The target is a DUF835 domain-containing protein from a Poribacteria bacterium.

Target sequence: MFQWNFQNNDDNILLDDISDEEQRCILEKVAKGLVRRRLTAPAIFFLEVCKPLNFLGSQFLIAIAPFVQSLLPLHDYRKFALIIERDSNVEELITLIEDFSKKEGKGAKGQEG

Starting antibody Fv, numbered sequentially along each chain: VH: QVQLQESGPGLVKPSETLSLTCTVSGFSNRLQFFHWVRQAPGKGLEWLGVIGLNGFIFYNTPFTSRLTISVDTSKNQFSLKLSSVTAADTAVYYCARDENNPLKHWGQGTLVTVSS VL: EIVLTQSPDFQSVTPKEKVTITCRASQSVGTYLHWYQQKPDQSPKLLIKHASKLVSGIPSRFSGSGSGTDFTLTINSLEAEDAATYYCQQSNYSEWTFGQGTKLEIK

This is the structural model for those sequences.
């Protein structure tokens, strides 16, 4: 059981309040941002190293903050922090980073026309 | 009960660095974000930037080259440094903590005058 | 940059009347728009969060509405203590912005 922030202010967001579509959208924003900033390799390295230890929650957020802090407005960053508490979402983020990295390479090649 | 209080010199010379500290009572070890907002005399509110205890930082674009916001959790403080100030930087400076986006908790504000 | 334009800039109002202040965003801010009241020599005070949610401790004569680009703050029966400057503020983007303010006076 994750025991994040028990200050139950009316404005605290829970993961269940975030639709699957919005969770995917936020993960895509992060993945695209990392690839565009050419941070693919360091981001995947951190995610793969930290993925087996995702039960460390808040330490995971601190570790990935340098990669994501300027990619999201604050309200999306709060949601992202909840989303990545699940290992399956971390796995999806890695997959999205890899997929967008491949598309950027093919897109640059395709734009030669 | 969250309370914030700004402190620092009220007078700064042009071209020098404006330095302010905000002392926060009631820090949580959770994900919290702290902001600086200023207001020139007779003018509206201007957002300067945000810092989070997890390392999140964003500065308002006009200030990215001059502004530094930092936090010291051991002292329950966060700070503002604004370099190369001019008379246009004369304002009341507020520190604030957001509560899931809106700025719920504000300090009382401190006037900083930039003058020769 | 997201510009928030408030209307009117200034309004002189008789007590007990209904007052409406508008805020128009240059791009959609969803519901990430908030309203503040500021009296002279005081810090701003949050009134309405997320476009329409009344903050605890704020009188029920205050209400907010809107989404996207057009937002409204309403004071249903103005009281003398409501003389202040009112600001909208958006938090939808990385840069936060305030409207230019609307000053209310009592006749």
């Amino acid at each position: 059981m994750f025991q994040w922030n028990f200050q139950n202010n009316d404005d605290n967001i829970l993961l269940d309040d975030i639709s699957d579509e919005e969770q995917r959208c936020i993960l895509e924003k992060v993945a695209k941002g990392l690839v565009r900033r050419r941070l693919t390799a360091p981001a995947i390295f951190f995610l793969e190293v930290c993925k087996p230890l995702n039960f460390l929650g808040s330490q995971f957020l601190i570790a990935i903050a340098p990669f994501v802090q300027s990619l999201l407005p604050l309200h999306d960053y709060r949601k992202f922090a909840l989303i990545i508490e699940r290992d399956s979402n971390v796995e999806e983020l890695i997959t999205l980073i890899e997929d967008f990295s491949k598309k950027e390479g093919k897109g640059a090649k395709g734009q030669e026309g | 009960q969250v309370q914030l209080q700004e402190s620092g010199p009220g007078l700064v010379k042009p071209s020098e660095t404006l330095s302010l500290t905000c002392t926060v009572s009631g820090f949580s070890n959770r994900l919290q974000f702290f902001h600086w907002v200023r207001q020139a005399p007779g003018k509206g509110l201007e957002w300067l930037g945000v810092i989070g205890l997890n390392g999140f930082i964003f500065y308002n674009t006009p200030f990215t080259s001059r502004l530094t916001i930092s936090v010291d959790t051991s002292k329950n403080q966060f700070s503002l440094k604004l370099s190369s100030v001019t008379a246009a930087d004369t304002a009341v400076y507020y520190c604030a903590r957001d509560e899931n986006n809106p700025l719920k908790h504000w300090g009382q504000g401190t006037l900083v005058t930039v003058s020769s | 940059e997201i510009v928030l334009t408030q209307s009117p800039d200034f309004q002189s109002v008789t007590p007990k009347e209904k007052v409406t202040i508008t805020c128009r965003a240059s791009q959609s801010v969803g519901t990430y728009l908030h309203w503040y009241q500021q009296k002279p020599d005081q810090s701003p005070k949050l009134l309405i969060k997320h476009a329409s949610k009344l903050v605890s401790g704020i009188p029920s004569r205050f209400s907010g509405s809107g989404s996207g680009t057009d937002f409204t703050l309403t004071i249903n029966s103005l009281e003398a203590e409501d003389a202040a400057t009112y600001y909208c503020q958006q938090s939808n983007y990385s840069e936060w912005t305030f409207g230019q303010g609307t000053k209310l006076e009592i006749k």

All structures and binding outcomes here are computed predictions, not measurements.

## Variant 1

Problem: Heavy-chain Arg30 hydrogen-bonds to the backbone of target Gln3 and rests against target Trp4, while heavy-chain Glu99 lies near the like-charged target Asp11. What does R30T+E99Q do?

Solution: Predicted affinity falls, and no reliable pose emerges. Losing arginine's contacts may outweigh any relief of repulsion, but the mutations are not tested separately.

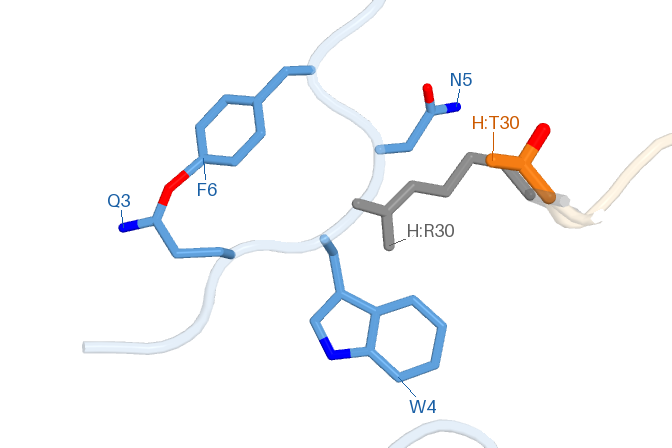
Heavy-chain R30T overlaid on the parent's pose, with the old side chain gray, the new one orange and target Gln3, Trp4, Asn5 and Phe6 blue. The close-ups each come from a single predicted structure, whose polar contacts are dashed; a bond that most other predictions lack is treated as absent in the text.

## Variant 2

Problem: Light-chain Tyr93 only grazes target Pro73. How does Y93I fare?

Solution: The modelled interaction gets weaker. Isoleucine still grazes Pro73, but the pose shifts. Light-chain Ser94 gains a hydrogen bond to the backbone of target Leu74, while light-chain Asn92 loses one to target His75, possibly a poor exchange.

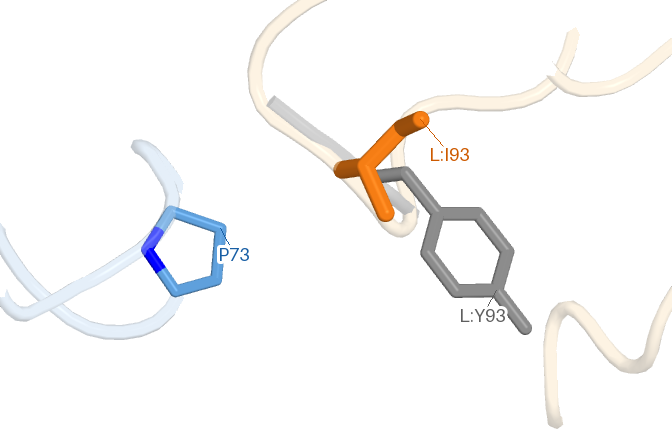
Light-chain Y93I beside target Pro73.

## Variant 3

Problem: Light-chain Ser94 lightly touches target Leu72 and Pro73. What follows from S94I?

Solution: Predicted affinity falls sharply, and the pose is uncertain. A bulky, branched side chain may not fit here, despite the nonpolar neighbors.

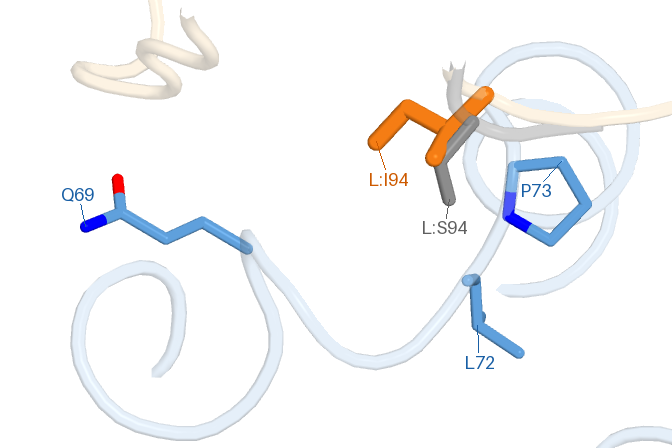
Light-chain S94I overlaid on the parent's pose, near target Gln69, Leu72 and Pro73.

## Variant 4

Problem: Heavy-chain Asn100 contacts target Asp11 and hydrogen-bonds to its backbone. Light-chain Tyr32 lies against target His75, hydrogen-bonding to it and to target Lys79. What happens with heavy-chain N100D + light-chain Y32I?

Solution: This is a far poorer predicted binder, with no dependable pose. Aspartate may repel Asp11, and isoleucine lacks tyrosine's hydrogen-bonding hydroxyl, so either could be responsible.

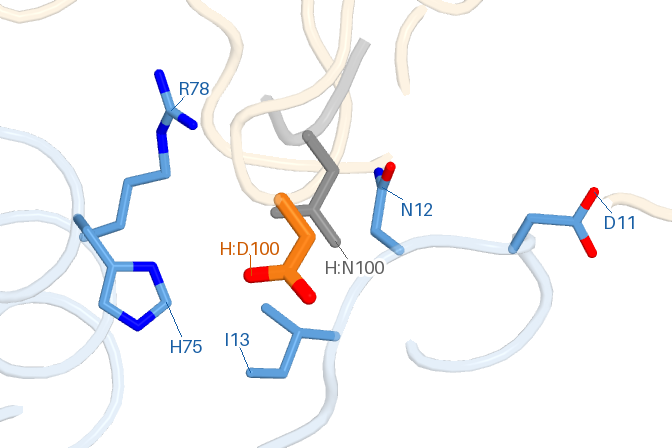
Heavy-chain N100D near target Asp11, Ile13 and His75.

## Variant 5

Problem: Heavy-chain Phe56 nestles against target Gln69, Leu74 and Tyr77. What is the effect of F56M?

Solution: The modelled interaction gets much weaker, leaving the pose unresolved. Methionine is hydrophobic too, so the flat, rigid ring probably matters.

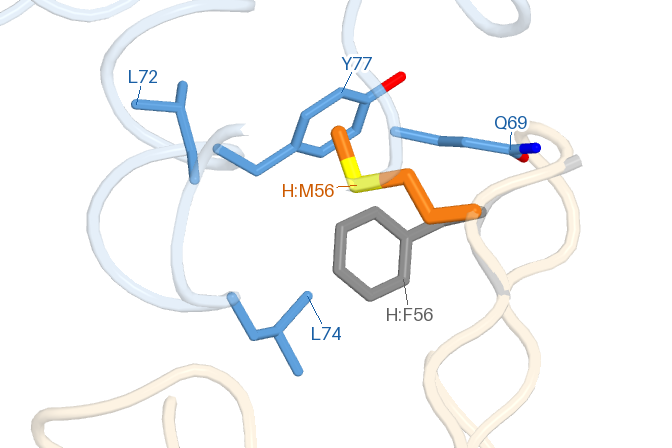
Heavy-chain F56M overlaid on the parent's pose, near target Gln69, Leu74 and Tyr77.

## Variant 6

Problem: Heavy-chain Phe33 contacts target Arg78 and shares target Leu74 and Tyr77 with heavy-chain Phe56. How does F33A+F56M compare with the parent?

Solution: Predicted affinity falls steeply, and the binder cannot be placed reliably. Alanine presumably leaves a gap, but F56M alone is already very costly, so F33A's share is unknown.

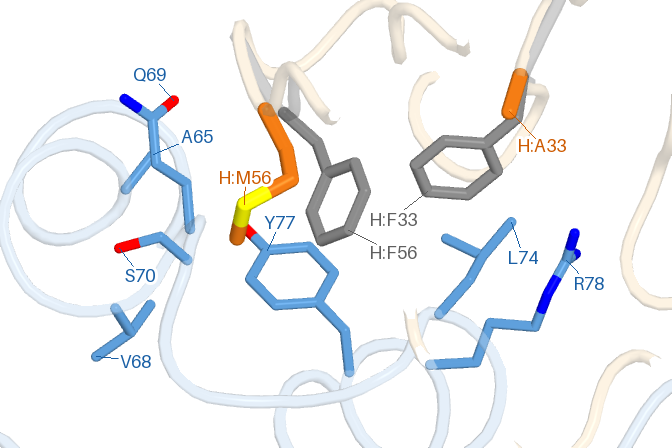
Heavy-chain F33A+F56M overlaid on the parent's pose, near target Leu74, Tyr77 and Arg78.

## Variant 7

Problem: Heavy-chain Arg30 meets target Gln3 and Trp4, and heavy-chain Phe56 meets target Gln69, Leu74 and Tyr77. What does R30N+F56Q do?

Solution: The variant is a much poorer predicted binder, and its contacts are uncertain. Losing the aromatic ring is a plausible cause, though asparagine's shorter reach may contribute.

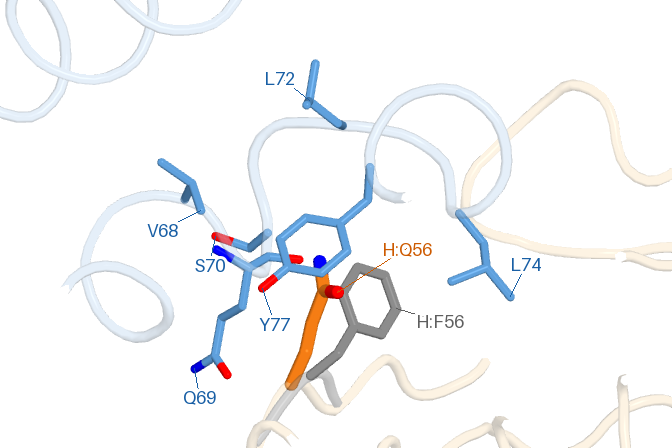
Heavy-chain F56Q overlaid on the parent's pose, near target Gln69, Leu74 and Tyr77.

## Variant 8

Problem: Heavy-chain Asn101 just brushes target His75 and Arg78. What follows from N101D?

Solution: Predicted affinity rises. Aspartate settles against His75 and forms a salt bridge with Arg78, probably helping by adding a complementary charge with little change in shape. This variant becomes the parent.

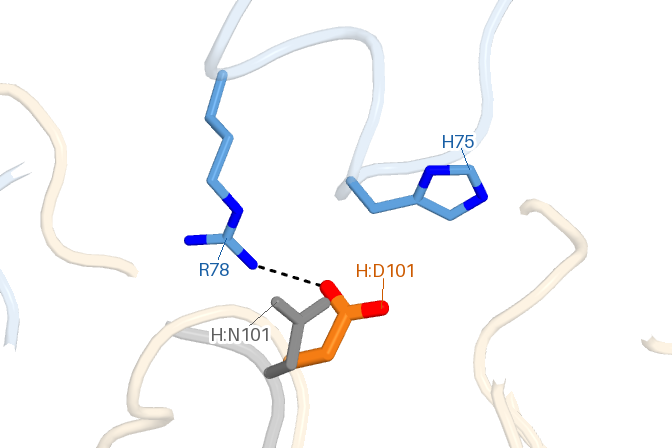
Heavy-chain N101D beside target His75 and Arg78.

## Variant 9

Problem: Heavy-chain His35 grazes target Leu74, while heavy-chain Phe56 lies against target Gln69, Leu74 and Tyr77. How does H35T+F56T fare?

Solution: The modelled interaction gets far weaker, with no trustworthy pose. Threonine probably cannot cover the surface that the phenyl ring does, although H35T may also matter.

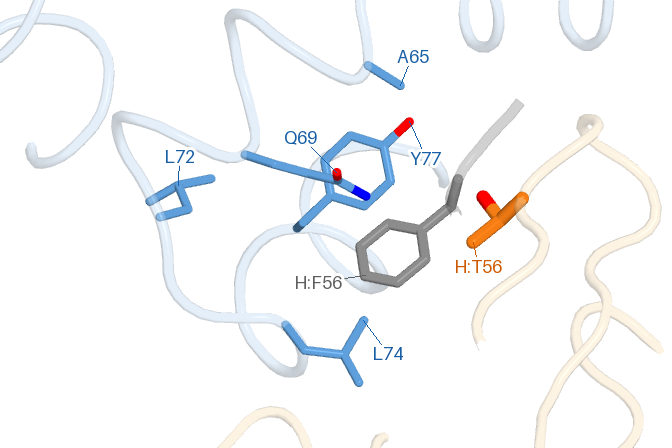
Heavy-chain F56T near target Gln69, Leu74 and Tyr77.

## Variant 10

Problem: The backbone of heavy-chain Ile57 hydrogen-bonds to target Gln69. What happens with I57P?

Solution: Predicted affinity falls. Proline makes no lasting contact, and the pose shifts, moving heavy-chain Phe56 off target Leu74 and Tyr77 and onto target Pro66. Proline's constrained backbone, which lacks an amide hydrogen, may explain this.

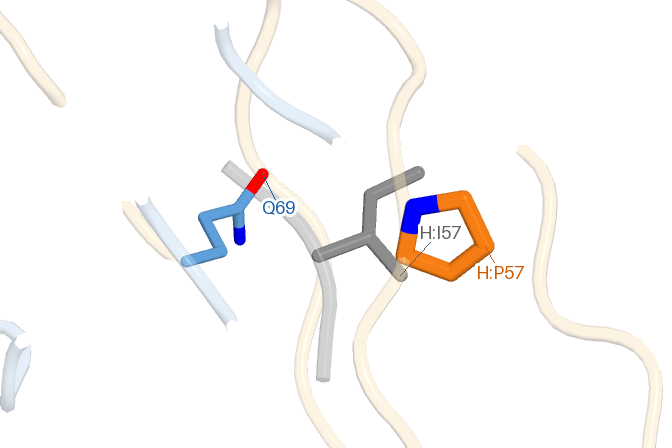
Heavy-chain I57P beside target Gln69.

## Variant 11

Problem: In the current parent, light-chain Ser94 skims target Gln69, Leu72 and Pro73. What does S94P do?

Solution: Predicted affinity is about unchanged, and the parent stays. Proline sits more closely against Leu72 and Pro73 without evident benefit. Its compact ring may fit where isoleucine does not.

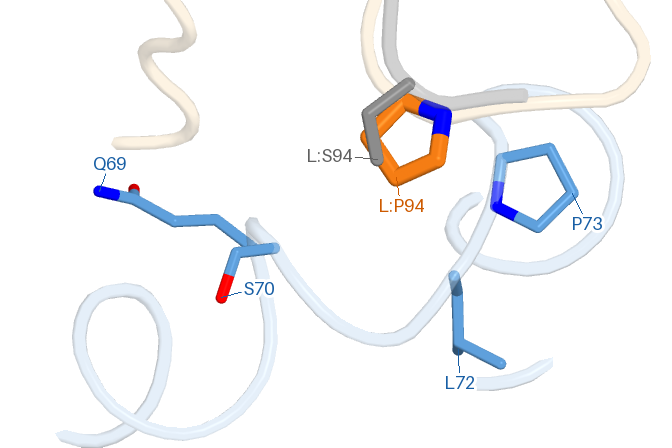
Light-chain S94P near target Gln69, Leu72 and Pro73.

## Variant 12

Problem: Heavy-chain Asn100 now rests against target Ile13. What is the effect of N100E?

Solution: The result is a poorer predicted binder. The pose shifts, and glutamate lies near target Asp11. Repulsion between the acids is a likely reason, consistent with the variant containing N100D.

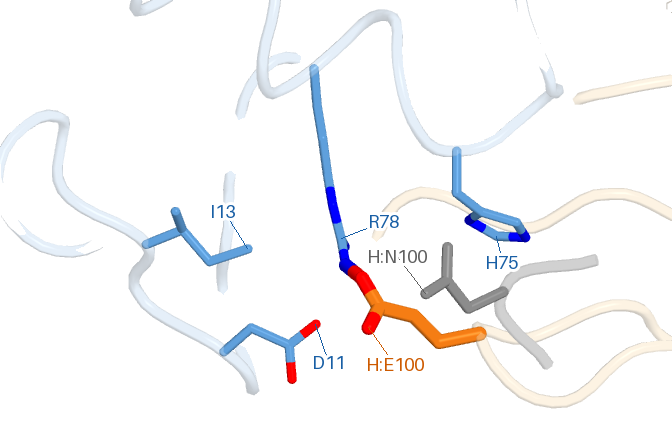
Heavy-chain N100E near target Asp11 and Ile13, with the parent overlaid on the new pose.

## Variant 13

Problem: Light-chain Trp96 presses against target Leu74. How does W96V fare?

Solution: The modelled interaction gets weaker. Valine has no consistent contact with the target, probably because it is too short to reach the leucine.

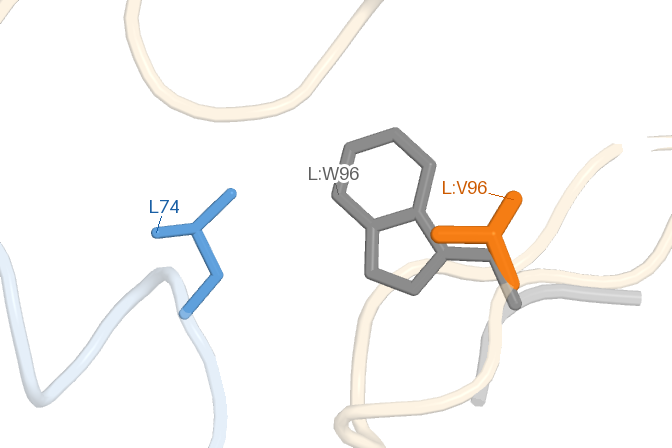
Light-chain W96V beside target Leu74.

## Variant 14

Problem: Heavy-chain Asn29 brushes target Asn12, and light-chain Asn92 hydrogen-bonds to target His75. What follows from heavy-chain N29L + light-chain N92S?

Solution: Predicted affinity holds roughly level, so neither mutation is kept. Leucine grazes target Trp4 and Asn5, and serine's backbone hydrogen-bonds to His75. In the shifted pose, heavy-chain Asn54 gains a hydrogen bond to target Tyr77, while heavy-chain Arg30 loses a salt bridge with target Glu85. These changes may cancel.

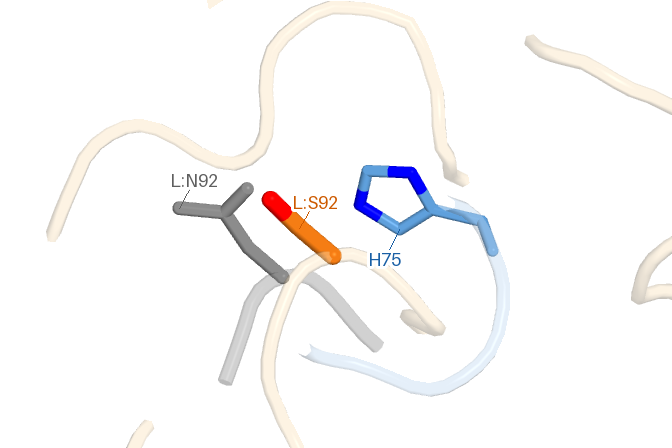
Light-chain N92S beside target His75.

## Variant 15

Problem: Heavy-chain Gln32 has no stable target contact, and heavy-chain Asn54 leans on target Leu61. What does Q32E+N54D do?

Solution: Predicted affinity rises greatly, and this variant becomes the parent. The pose shifts: Asp54 keeps Leu61 and adds packing and a hydrogen bond with target Tyr77, while heavy-chain Arg30 loses its salt bridge with target Glu85. A carboxylate is a good acceptor for tyrosine's hydroxyl, which may explain the gain. Glu32 makes no stable contact, but neither mutation can be credited alone.

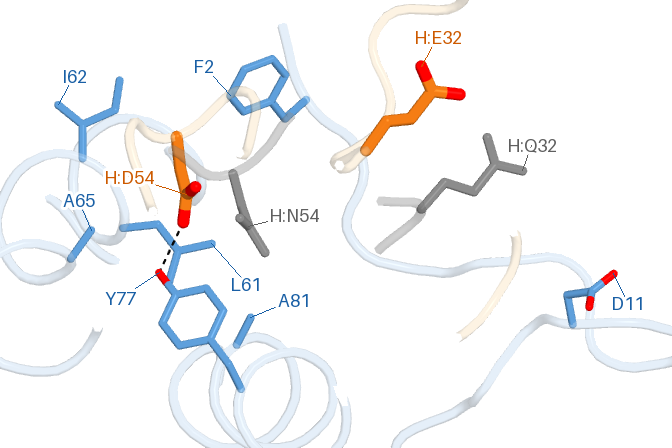
Heavy-chain Q32E+N54D with target Asp11, Leu61 and Tyr77.

## Variant 16

Problem: Heavy-chain Ile57 hydrogen-bonds through its backbone to target Gln69, and heavy-chain Asp101 forms a salt bridge with target Arg78. What happens with I57H+D101Y?

Solution: This is a far poorer predicted binder, without a settled pose. Bulky, neutral tyrosine cannot keep the salt bridge, a likely cost, though histidine may contribute too.

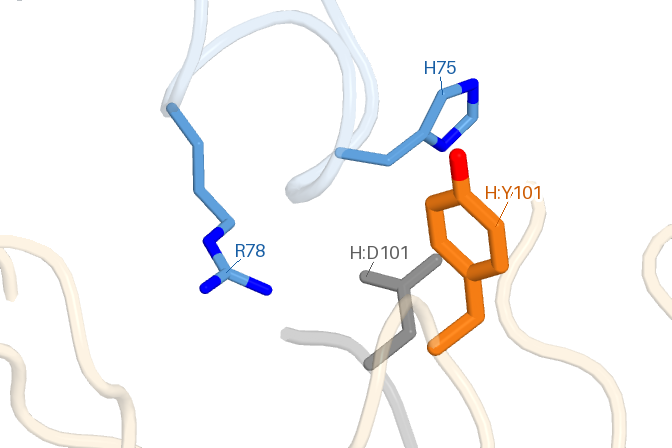
Heavy-chain D101Y beside target His75 and Arg78.

## Variant 17

Problem: Heavy-chain Leu31 lies against target Trp4. How does L31F fare?

Solution: The modelled interaction gets weaker. Phenylalanine meets target Arg78 and Leu82 instead, and heavy-chain Arg30 gains contact with target Phe6 and a salt bridge with target Glu85. Leaving Trp4 may be costly, but the contacts do not clearly explain the result.

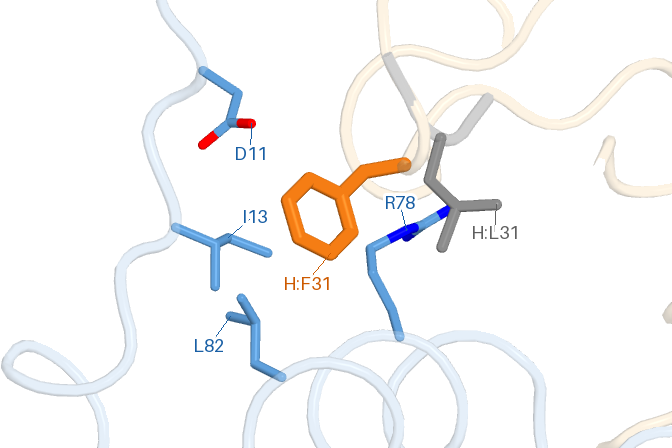
Heavy-chain L31F near target Arg78 and Leu82, with the parent overlaid on the new pose.

## What the predictions favor

The best design is variant 15, which carries heavy-chain Q32E+N54D+N101D. It is a far better predicted binder than the start, and its interface is modelled with moderate confidence.

Final sequence: VH: QVQLQESGPGLVKPSETLSLTCTVSGFSNRLEFFHWVRQAPGKGLEWLGVIGLDGFIFYNTPFTSRLTISVDTSKNQFSLKLSSVTAADTAVYYCARDENDPLKHWGQGTLVTVSS VL: EIVLTQSPDFQSVTPKEKVTITCRASQSVGTYLHWYQQKPDQSPKLLIKHASKLVSGIPSRFSGSGSGTDFTLTINSLEAEDAATYYCQQSNYSEWTFGQGTKLEIK

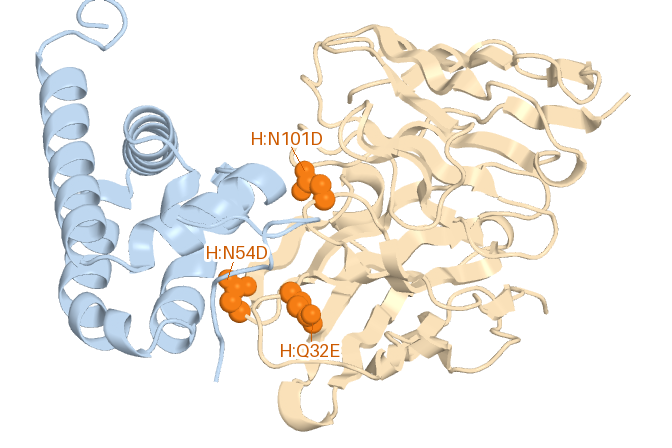
The final complex, with the target pale blue, the binder pale orange and the side chains changed by heavy-chain Q32E+N54D+N101D as orange spheres.

The predictions favor aromatic rings around target Leu74 and Tyr77. Heavy-chain Phe56 and Phe33 touch both, and light-chain Trp96 covers the leucine. They also favor well-placed acids: heavy-chain Asp98 and Asp101 pair with target Arg78, and heavy-chain Asp54, tested only alongside Glu32, hydrogen-bonds to target Tyr77.

Around this core, heavy-chain Leu31 gives target Trp4 an aliphatic partner, and the backbone of heavy-chain Ile57 hydrogen-bonds to target Gln69. Light-chain Tyr32 and Asn92 offer polar groups to target His75, and light-chain Lys49 pairs with target Asp11.

The predictions argue against removing the rings at heavy-chain 56 or light-chain 96, and against an acid at heavy-chain 100, close to target Asp11. They also disfavor proline at heavy-chain 57, phenylalanine at heavy-chain 31, and isoleucine at light-chain 93 or 94.